# Mutations in a minibinder for a bacterial VRR-NUC domain-containing protein

The target is a bacterial VRR-NUC domain-containing protein.

Target sequence: MKTEYFSYDPKLWDRWKTGKLAKELKKKYPKLFDDKDLQLTVSQPSWHFIEWLRAIHYYRQGFNVLVEQYIYNPHPRKQQIVKKFVGEDGFRFLRREDKRKKTQPPDLFVYKGKEFFFAEVKRTDKLSPAQKNFFKQIEKRFKKQMIKKQVVLLQAKVCEGLVVLKN

Starting minibinder: SEEKREVANRLDALISAIVFSVDDSDEELKEQKSTLNEIISALGLPPDFASSYSDLADAADAVAKEAKKKGFDADTPV

Backbone model:
């Protein structure tokens, strides 16, 4: 896994926790976030902040992004996209490892053209042993197919007082 | 250098705030633009670099591309 760092002002997190920002961001990025992404963030307003932030970051760089839950049955659109890139066998591998490890795949599935990679976003938490093992199996299985050759670990850093934001 | 990393971190945090912004208040936009102009100056870019962009997020993305060319990178370890 390769670690990449990014920064945010903690006042942005305070704005996210109000619960109203996700709806407006979906209006701003309607091809990035779907209705179920919004439903999830509305039901869990203290979650998904940095996942959405980094999804928008990649989207603005010209990628498409599946934000979480992309191998599970309630998301047939996301599953079809993943299968297009990893194939039926690759998709079965992801489902099998998810069940065996009892942990989710990386938060983000990032793709453009015929290329893709996986990214996990962390603030303060470390990867669990199960996550480390799962992500290593993803790297071993998809190394030749992924743009980055590795699962990307996106490590958040706090950058206080450098950005002027209204509360 | 530490100075270069500080500028890159400030730019990255500013971009994060801009892309998450859905508030069109003149005061917020003015403050974000002022911060971006400080970063433009720190990078040695023309003082009117951002004026060619109608979207503040697009201007900030262009500044980030120039910063990377000049070796201002938030991923660079100490």
């Amino acid at each position: 896994m390769k670690t990449e760092y990014f920064s945010y002002d903690p006042k942005l997190w305070d704005r996210w926790k109000t619960g109203k920002l996700a709806k407006e961001l979906k209006k701003k990025y309607p091809k990035l976030f779907d209705d179920k992404d919004l439903q999830l963030t509305v039901s869990q307003p203290s979650w998904h902040f940095i996942e959405w932030l980094r999804a928008i970051h990649y989207y603005r760089q010209g990628f498409n992004v599946l934000v979480e839950q992309y191998i599970y049955n309630p998301h047939p659109r996301k599953q079809q996209i993943v299968k297009k890139f990893v194939g039926e066998d690759g998709f079965r591998f992801l489902r099998r490892e998810d069940k065996r490890k009892k942990t989710q795949p990386p938060d983000l599935f990032v793709y453009k053209g015929k290329e893709f990679f996986f990214a996990e976003v962390k603030r303060t938490d470390k990867l669990s042993p199960a996550q480390k093992n799962f992500f290593k199996q993803i790297e071993k299985r998809f190394k030749k197919q992924m743009i980055k050759k590795q699962v990307v670990l996106l490590q958040a850093k706090v950058c206080e007082g450098l950005v002027v934001l209204k509360n | 250098s530490e100075e270069k990393r500080e500028v890159a971190n400030r730019l990255d945090a500013l971009i994060s705030a801009i892309v998450f912004s859905v508030d069109d208040s003149d005061e917020e936009l003015k403050e974000q633009k002022s911060t971006l102009n400080e970063i433009i100056s720190a990078l040695g870019l023309p003082p009117d670099f951002a004026s060619s962009y109608s979207d503040l997020a697009d201007a900030a993305d262009a500044v980030a591309k120039e910063a990377k060319k000049k070796g201002f990178d938030a991923d660079t370890p100490v």

Every structure and outcome here is computed, and none comes from a binding measurement.

## Design 1: alanine in place of Val19, asparagine in place of Asp75

The binder's Val19, in helix 1, packs against target Ile56 and Arg60 and hydrogen-bonds through its backbone to Tyr29. The binder's loop residue Asp75 rests on target Glu4 and hydrogen-bonds to the Tyr5 backbone.

The design is predicted to bind better and becomes the running best. Ala19 gives up the packing but adds a backbone hydrogen bond to target Lys28, perhaps because a smaller side chain lets the helix settle closer. Asn75 keeps the old contacts without putting a negative charge beside Glu4. Either mutation could be responsible.

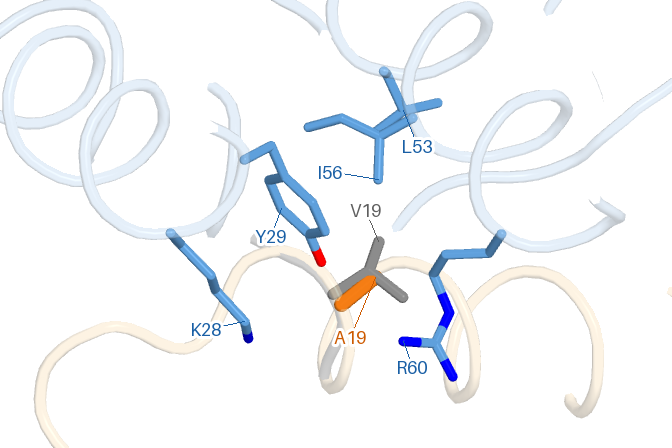
Alanine in place of Val19 near target Lys28, Tyr29, Ile56 and Arg60, with the old side chain gray, the new one orange and target residues blue. These views use one predicted model apiece and draw its polar contacts as dashes; a bond that most other predictions lack is treated as absent in the text.

## Design 2: isoleucine in place of Arg10, aspartate in place of Glu28

The binder's Arg10, in helix 1, lies against target Cys159, Gly161 and Leu165. Its Glu28, in helix 2, forms a salt bridge with target Arg15.

Predicted binding is about the same, so neither mutation is kept. Ile10 still touches Cys159 and Leu165, while the shorter Asp28 loses the salt bridge, which suggests that this bridge is dispensable.

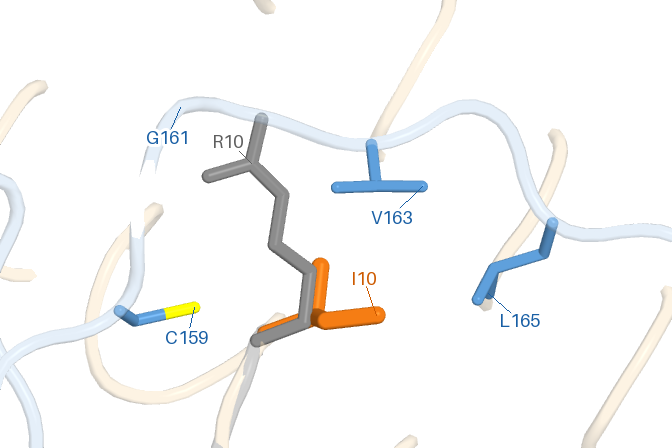
Isoleucine in place of Arg10, with target Cys159, Gly161 and Leu165.

## Design 3: serine in place of Glu38, proline in place of Thr76

The binder's Glu38, in helix 2, only grazes target Leu165 and Lys166, and its loop residue Thr76 has no lasting contact.

By the model, this design is more likely to bind, and both mutations carry forward. Neither new residue holds a steady contact, though binder Arg10 moves from target Gly161 and Leu165 to Leu162. The contacts do not explain the gain; proline may stiffen the binder's tail.

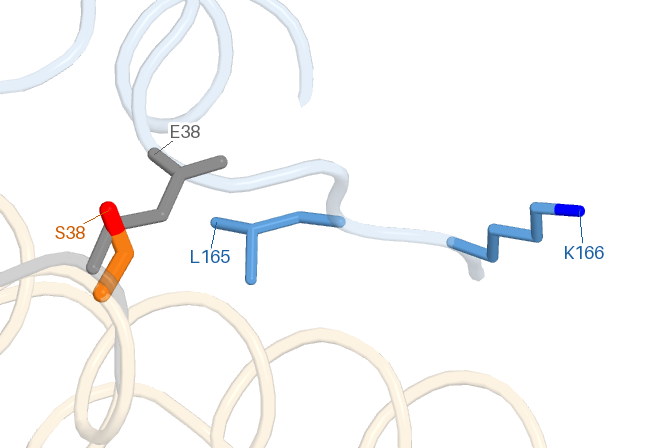
Serine in place of Glu38, with target Leu165 and Lys166.

## Design 4: leucine in place of Arg10, tyrosine in place of Ala13 and Asp23

In helix 1, the binder's Arg10 touches target Leu162, and Ala13 sits against target Tyr8 and Cys159. The binder's Asp23 lies in a loop, without a steady partner.

The design is predicted to bind far worse and is dropped. The model cannot place it reliably on the target. Crowding by Tyr13 is a plausible cause, since a large ring replaces a closely packed methyl group, but no mutation is isolated.

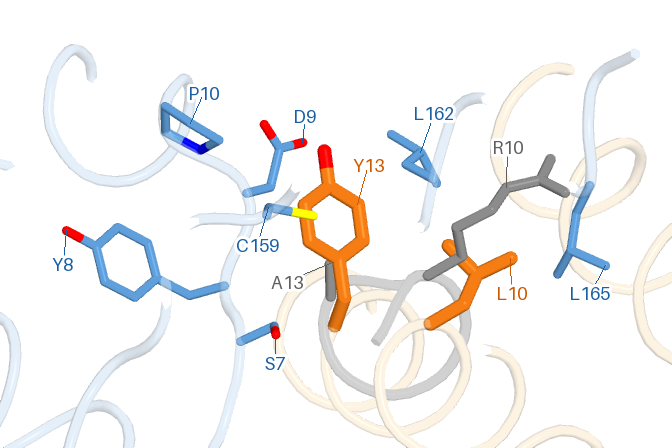
Tyrosine in place of Ala13 and leucine in place of Arg10, with target Tyr8, Cys159 and Leu162.

## Design 5: leucine in place of Val22, aspartate in place of Glu27

The binder's loop residue Val22 nestles against target Leu21, Glu24 and Leu25. Its Glu27, in helix 2, makes no regular contact.

Binding is predicted to be worse, and the running best stands. Leu22 loses Leu25 despite being larger, so its shape may fit less well. Asp27 also makes no contact, but aspartate could weaken the helix.

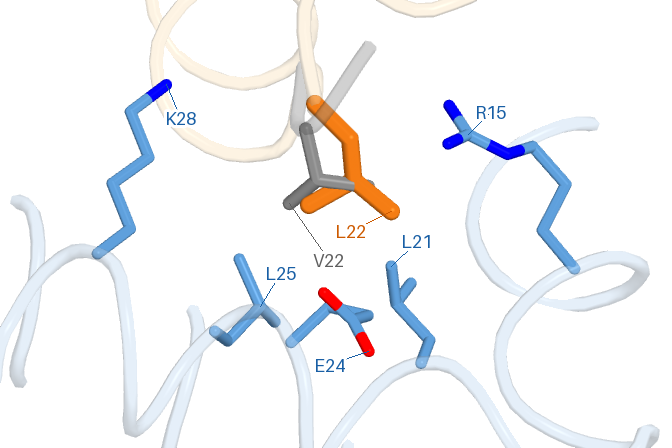
Leucine in place of Val22, with target Leu21, Glu24 and Leu25.

## Design 6: proline in place of Ala17, aspartate in place of Glu28, tyrosine in place of Asp61

The binder's Ala17 brushes target Leu12 and Val163, and its Glu28 now just reaches target Arg15. In helix 3, binder Asp61 forms a salt bridge with target Arg60.

This combination is much less likely to bind, by the model, and is discarded. No dependable bound arrangement emerges. Asp28 is tolerated in design 2, so suspicion falls on proline distorting helix 1 or on the removal of Asp61's charge.

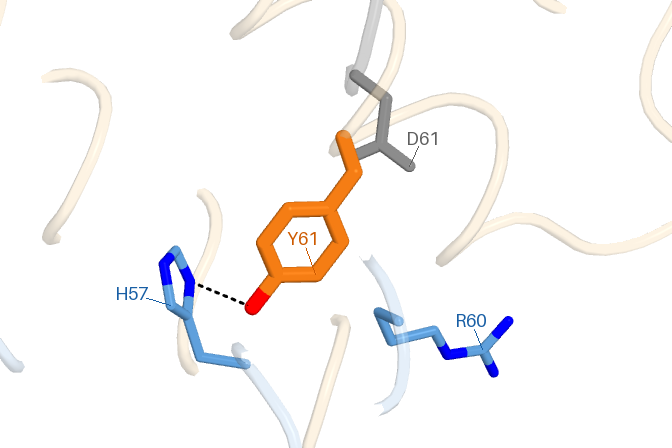
Tyrosine in place of Asp61, with target His57 and Arg60.

## Design 7: arginine in place of Ala19, aspartate in place of Glu31

The binder's Ala19 makes backbone hydrogen bonds to target Lys28 and Tyr29. Its Glu31, in helix 2, has no stable contact.

The prediction is for far worse binding, and both mutations are left behind. Arg19 keeps those bonds, packs on target Ile56 and Arg60, and hydrogen-bonds to His57, while Asp31 finds no partner. Placing a positive charge near Arg60 probably outweighs the added contacts.

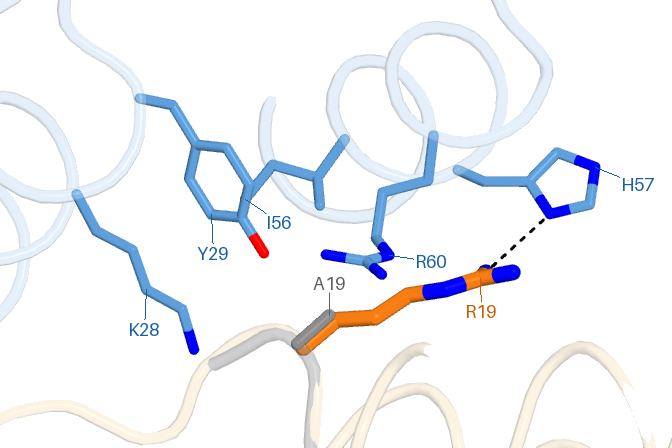
Arginine in place of Ala19, with target Ile56, His57 and Arg60.

## Design 8: phenylalanine in place of Ala19, histidine in place of Phe20

Next to the backbone bonds of binder Ala19, Phe20 fills a hydrophobic pocket formed by target Leu12, Leu21, Leu25, Phe49, Leu53 and Ile56.

The model makes this design far less likely to bind, so it is set aside. Its position on the target is uncertain. Polar histidine probably suits the pocket poorly, and phenylalanine may be too bulky at 19.

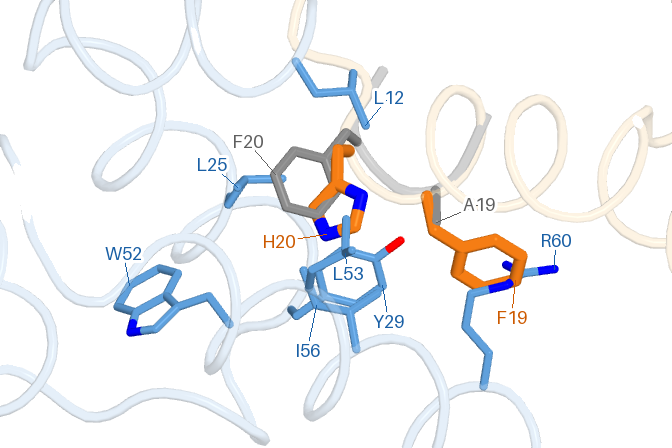
Histidine in place of Phe20 and phenylalanine in place of Ala19, overlaid on the earlier design's pose, with target Leu12, Leu25, Tyr29 and Ile56.

## Design 9: methionine in place of Phe20, glutamate in place of Asn75

The binder's Phe20 occupies the hydrophobic pocket. Its Asn75 touches target Glu4 and Tyr5 and hydrogen-bonds to the Tyr5 backbone.

The design is predicted to bind worse and is not kept. Met20 retains the pocket contacts except Leu21. Glu75 loses both Glu4 and the hydrogen bond, and repulsion from Glu4 may explain the decline.

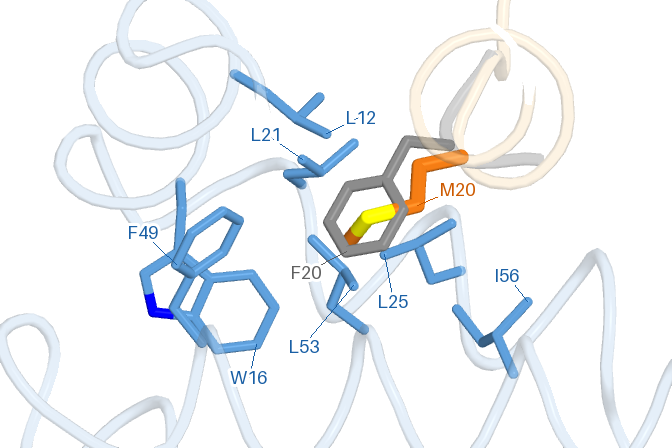
Methionine in place of Phe20, with target Leu12, Leu21, Leu25 and Phe49.

## Design 10: asparagine in place of Arg10, methionine in place of Thr35

The binder's Arg10 packs on target Leu162, which its Thr35, in helix 2, touches only lightly.

By the model, binding is less likely, leaving the running best unchanged. Met35 packs on Leu162, but Asn10 merely skims target Cys159, Gly161 and Leu162. A short polar side chain may cover this loop less well than arginine or isoleucine.

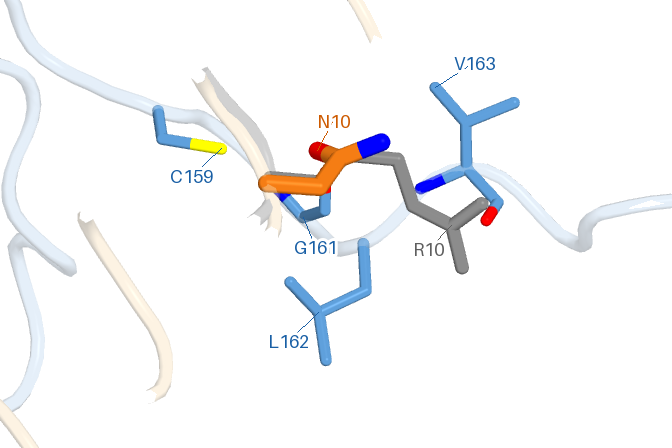
Asparagine in place of Arg10, with target Cys159, Gly161 and Leu162.

## Design 11: leucine in place of Asn9, methionine in place of Phe20

In helix 1, the binder's Asn9 touches and hydrogen-bonds to target Ser7, and its Phe20 fills the pocket.

The design is predicted to bind about equally well and is not adopted. The binder shifts on the target, with Leu9 packing on target Phe6 and Ser7 and bonding to Ser7 through its backbone. Met20 again misses Leu21 but appears to be an adequate substitute.

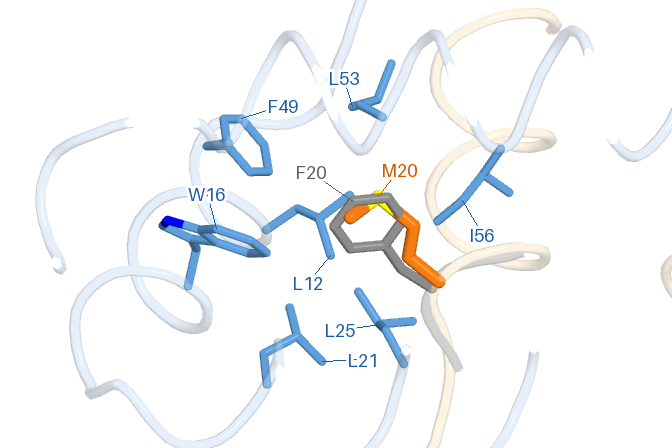
Methionine in place of Phe20, with target Leu21, Leu25, Leu53 and Ile56.

## Design 12: tyrosine in place of Glu3, methionine in place of Ala17 and Phe20

Along the binder's helix 1, Glu3 has no steady contact, Ala17 grazes target Leu12 and Val163, and Phe20 sits in the pocket.

Predicted binding is better, making this the running best. Tyr3 finds no partner, and Met20 packs as in designs 9 and 11. Met17 reaches target Asp9, Lys11 and Leu12, while binder Val7, Arg10 and Leu14 gain contacts with target Leu165, Val163 and Gly161, respectively. Met17 filling unused space is a likely contributor, though it is not tested alone.

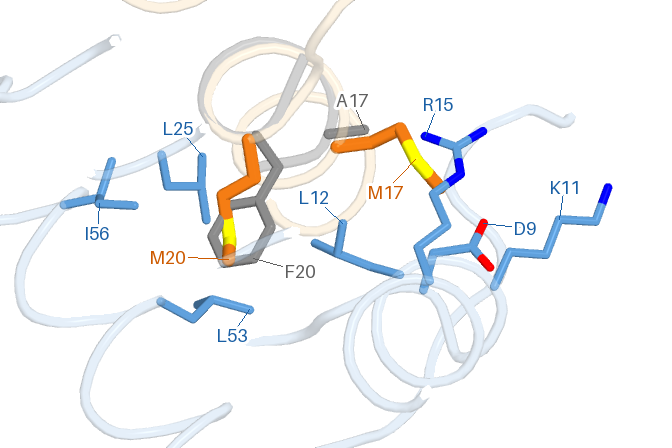
Methionine in place of Phe20 and Ala17, with target Asp9, Lys11, Leu12 and Leu25.

## Design 13: valine in place of Asp12, alanine in place of Thr35, glutamate in place of Ala57

The binder's Asp12, in helix 1, packs on target Phe6 and Ser7 and hydrogen-bonds to the Ser7 backbone. Binder Thr35 touches target Leu162, and Ala57, in helix 3, brushes target Arg60.

This design is less likely to bind, by the model, and is dropped. Ala35 keeps its contact, and Glu57 forms salt bridges with target Lys28 and Arg60. Val12 still packs but cannot make the side-chain hydrogen bond, which may be the costly loss.

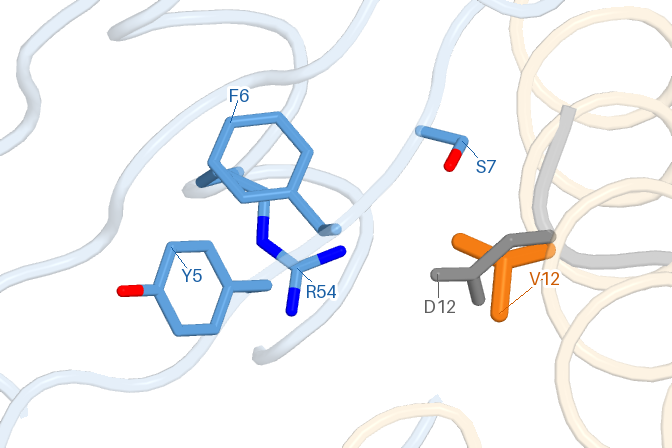
Valine in place of Asp12, with target Phe6 and Ser7.

## Design 14: alanine in place of Thr35, glutamate in place of Ala57, proline in place of Ala74

The binder's Thr35 rests on target Leu162. Its Ala57 and loop residue Ala74 lightly touch target Arg60 and Tyr5, respectively.

Predicted binding hardly changes, so the running best stays. Ala35 and Pro74 keep the old contacts, and Glu57 packs on Arg60 and pairs with target Lys28. Since Ala35 and Glu57 are tolerated here, Val12 looks like the liability in design 13.

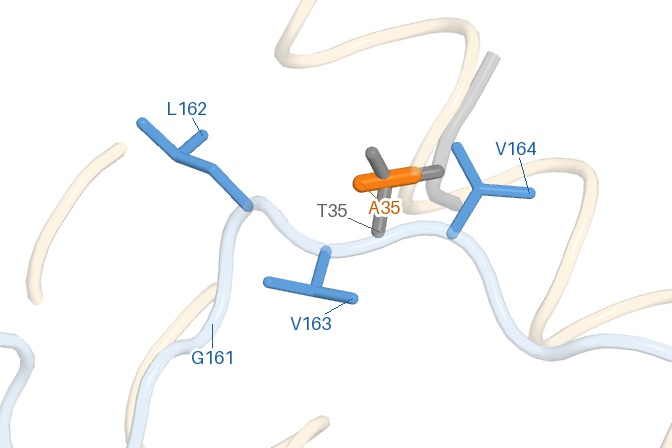
Alanine in place of Thr35, with target Gly161, Leu162 and Val163.

## Design 15: glycine in place of Ser52, glutamate in place of Ala57

The binder's Ser52 lies in a loop with no persistent contact, and its Ala57 grazes target Arg60.

The pair is predicted to bind worse and is not retained. Glu57 forms a salt bridge with Arg60, but binder Asp58 loses its own, so little may be gained. Gly52 makes no steady contact and may loosen the loop.

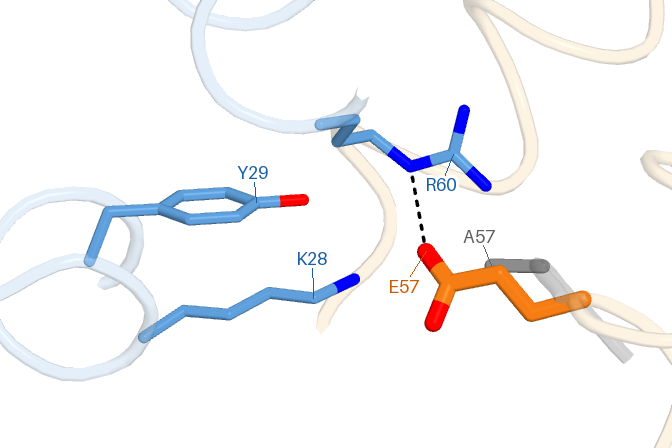
Glutamate in place of Ala57, with target Lys28, Tyr29 and Arg60.

## Design 16: alanine in place of Glu6, glutamate in place of Asp12

The binder's Glu6, in helix 1, has no regular partner. Its Asp12 packs on target Phe6 and Ser7 and bonds to the Ser7 backbone.

The model finds binding less likely, and neither mutation is kept. Ala6 also lacks a partner. Glu12 keeps the hydrogen bond and adds a salt bridge to target Arg54, but stops packing on Ser7. Binder Val7, Arg10 and Leu14 lose the contacts gained in design 12, suggesting that the longer side chain nudges helix 1.

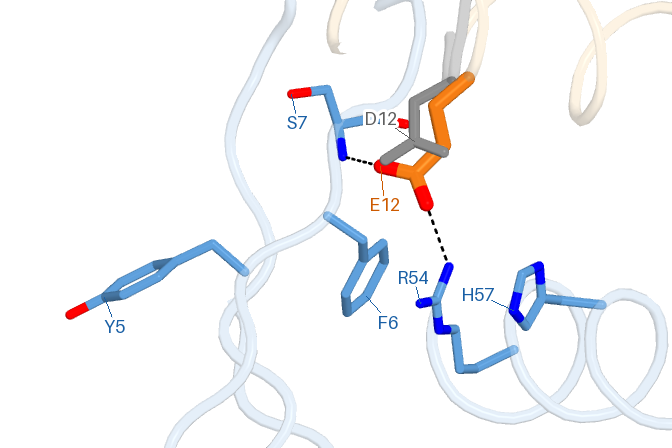
Glutamate in place of Asp12, with target Phe6, Ser7 and Arg54.

## Design 17: glutamine in place of Tyr3, arginine in place of Ile39

The binder's Tyr3 has no lasting contact, and its Ile39, in helix 2, packs on target Leu165.

The design is about as likely to bind, by the model, and is not taken forward. Gln3 makes no steady contact either. Arg39 keeps Leu165 and hydrogen-bonds to the backbone of target Gly161 and Val163, but binder Ser38 loses its packing and hydrogen bond with Leu165. These changes may cancel.

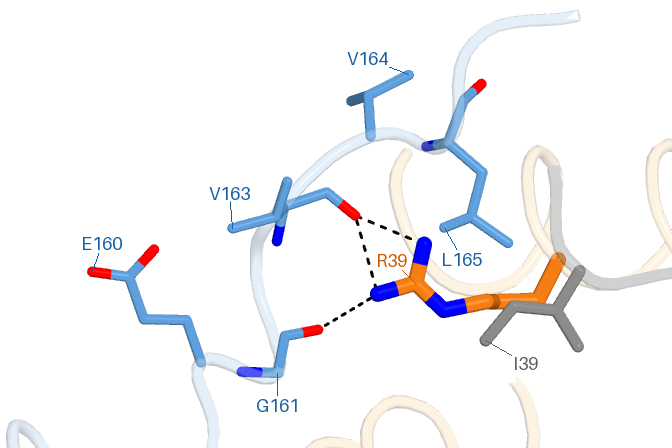
Arginine in place of Ile39, with target Gly161, Val163 and Leu165.

## The best design

Design 12 is the best overall, with a confidently modelled interface, and is predicted to bind far better than the start. It carries the mutations from designs 1, 3 and 12: Tyr3, Met17, Ala19, Met20, Ser38, Asn75 and Pro76.

Final sequence: SEYKREVANRLDALISMIAMSVDDSDEELKEQKSTLNSIISALGLPPDFASSYSDLADAADAVAKEAKKKGFDANPPV

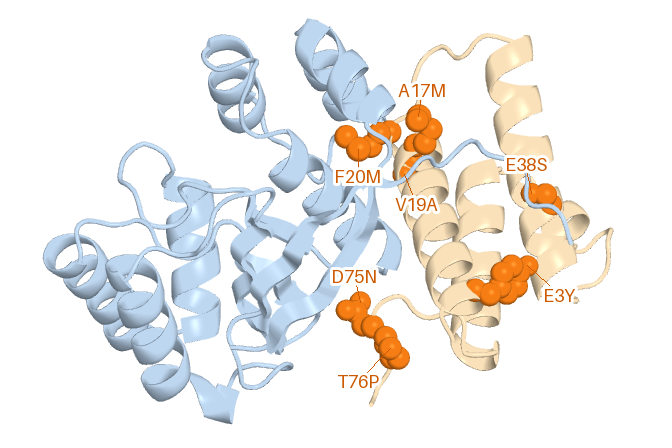
The final complex, with the target pale blue, the binder pale orange and side chains that differ from the start as orange spheres.

## What this target wants from a binder

The predictions favor an interface built on the binder's helix 1, with phenylalanine or methionine at 20 in the pocket of target Leu12, Leu25, Phe49, Leu53 and Ile56. They favor a small residue at 19, whose backbone bonds to target Lys28 and Tyr29, and methionine at 17 against target Leu12. Aspartate at 12 and alanine at 13 suit the target's Phe6 to Tyr8 strand.

Around this core, the preferred binder residues are valine at 22 and neutral asparagine at 75, beside target Glu4. Arginine or isoleucine at 10 and side chains from helix 2 cover the target's Cys159 to Leu165 segment, while binder Asp58 and Asp61 pair with target Arg60.

The predictions argue against bulk at binder positions 13 and 19, positive charge near target Arg60, a polar residue in the pocket, proline within helix 1 and an acid at 75. Designs that add salt bridges at 12 or 57 bring no predicted gain. Because mutations always come in groups, each single-residue preference remains an inference.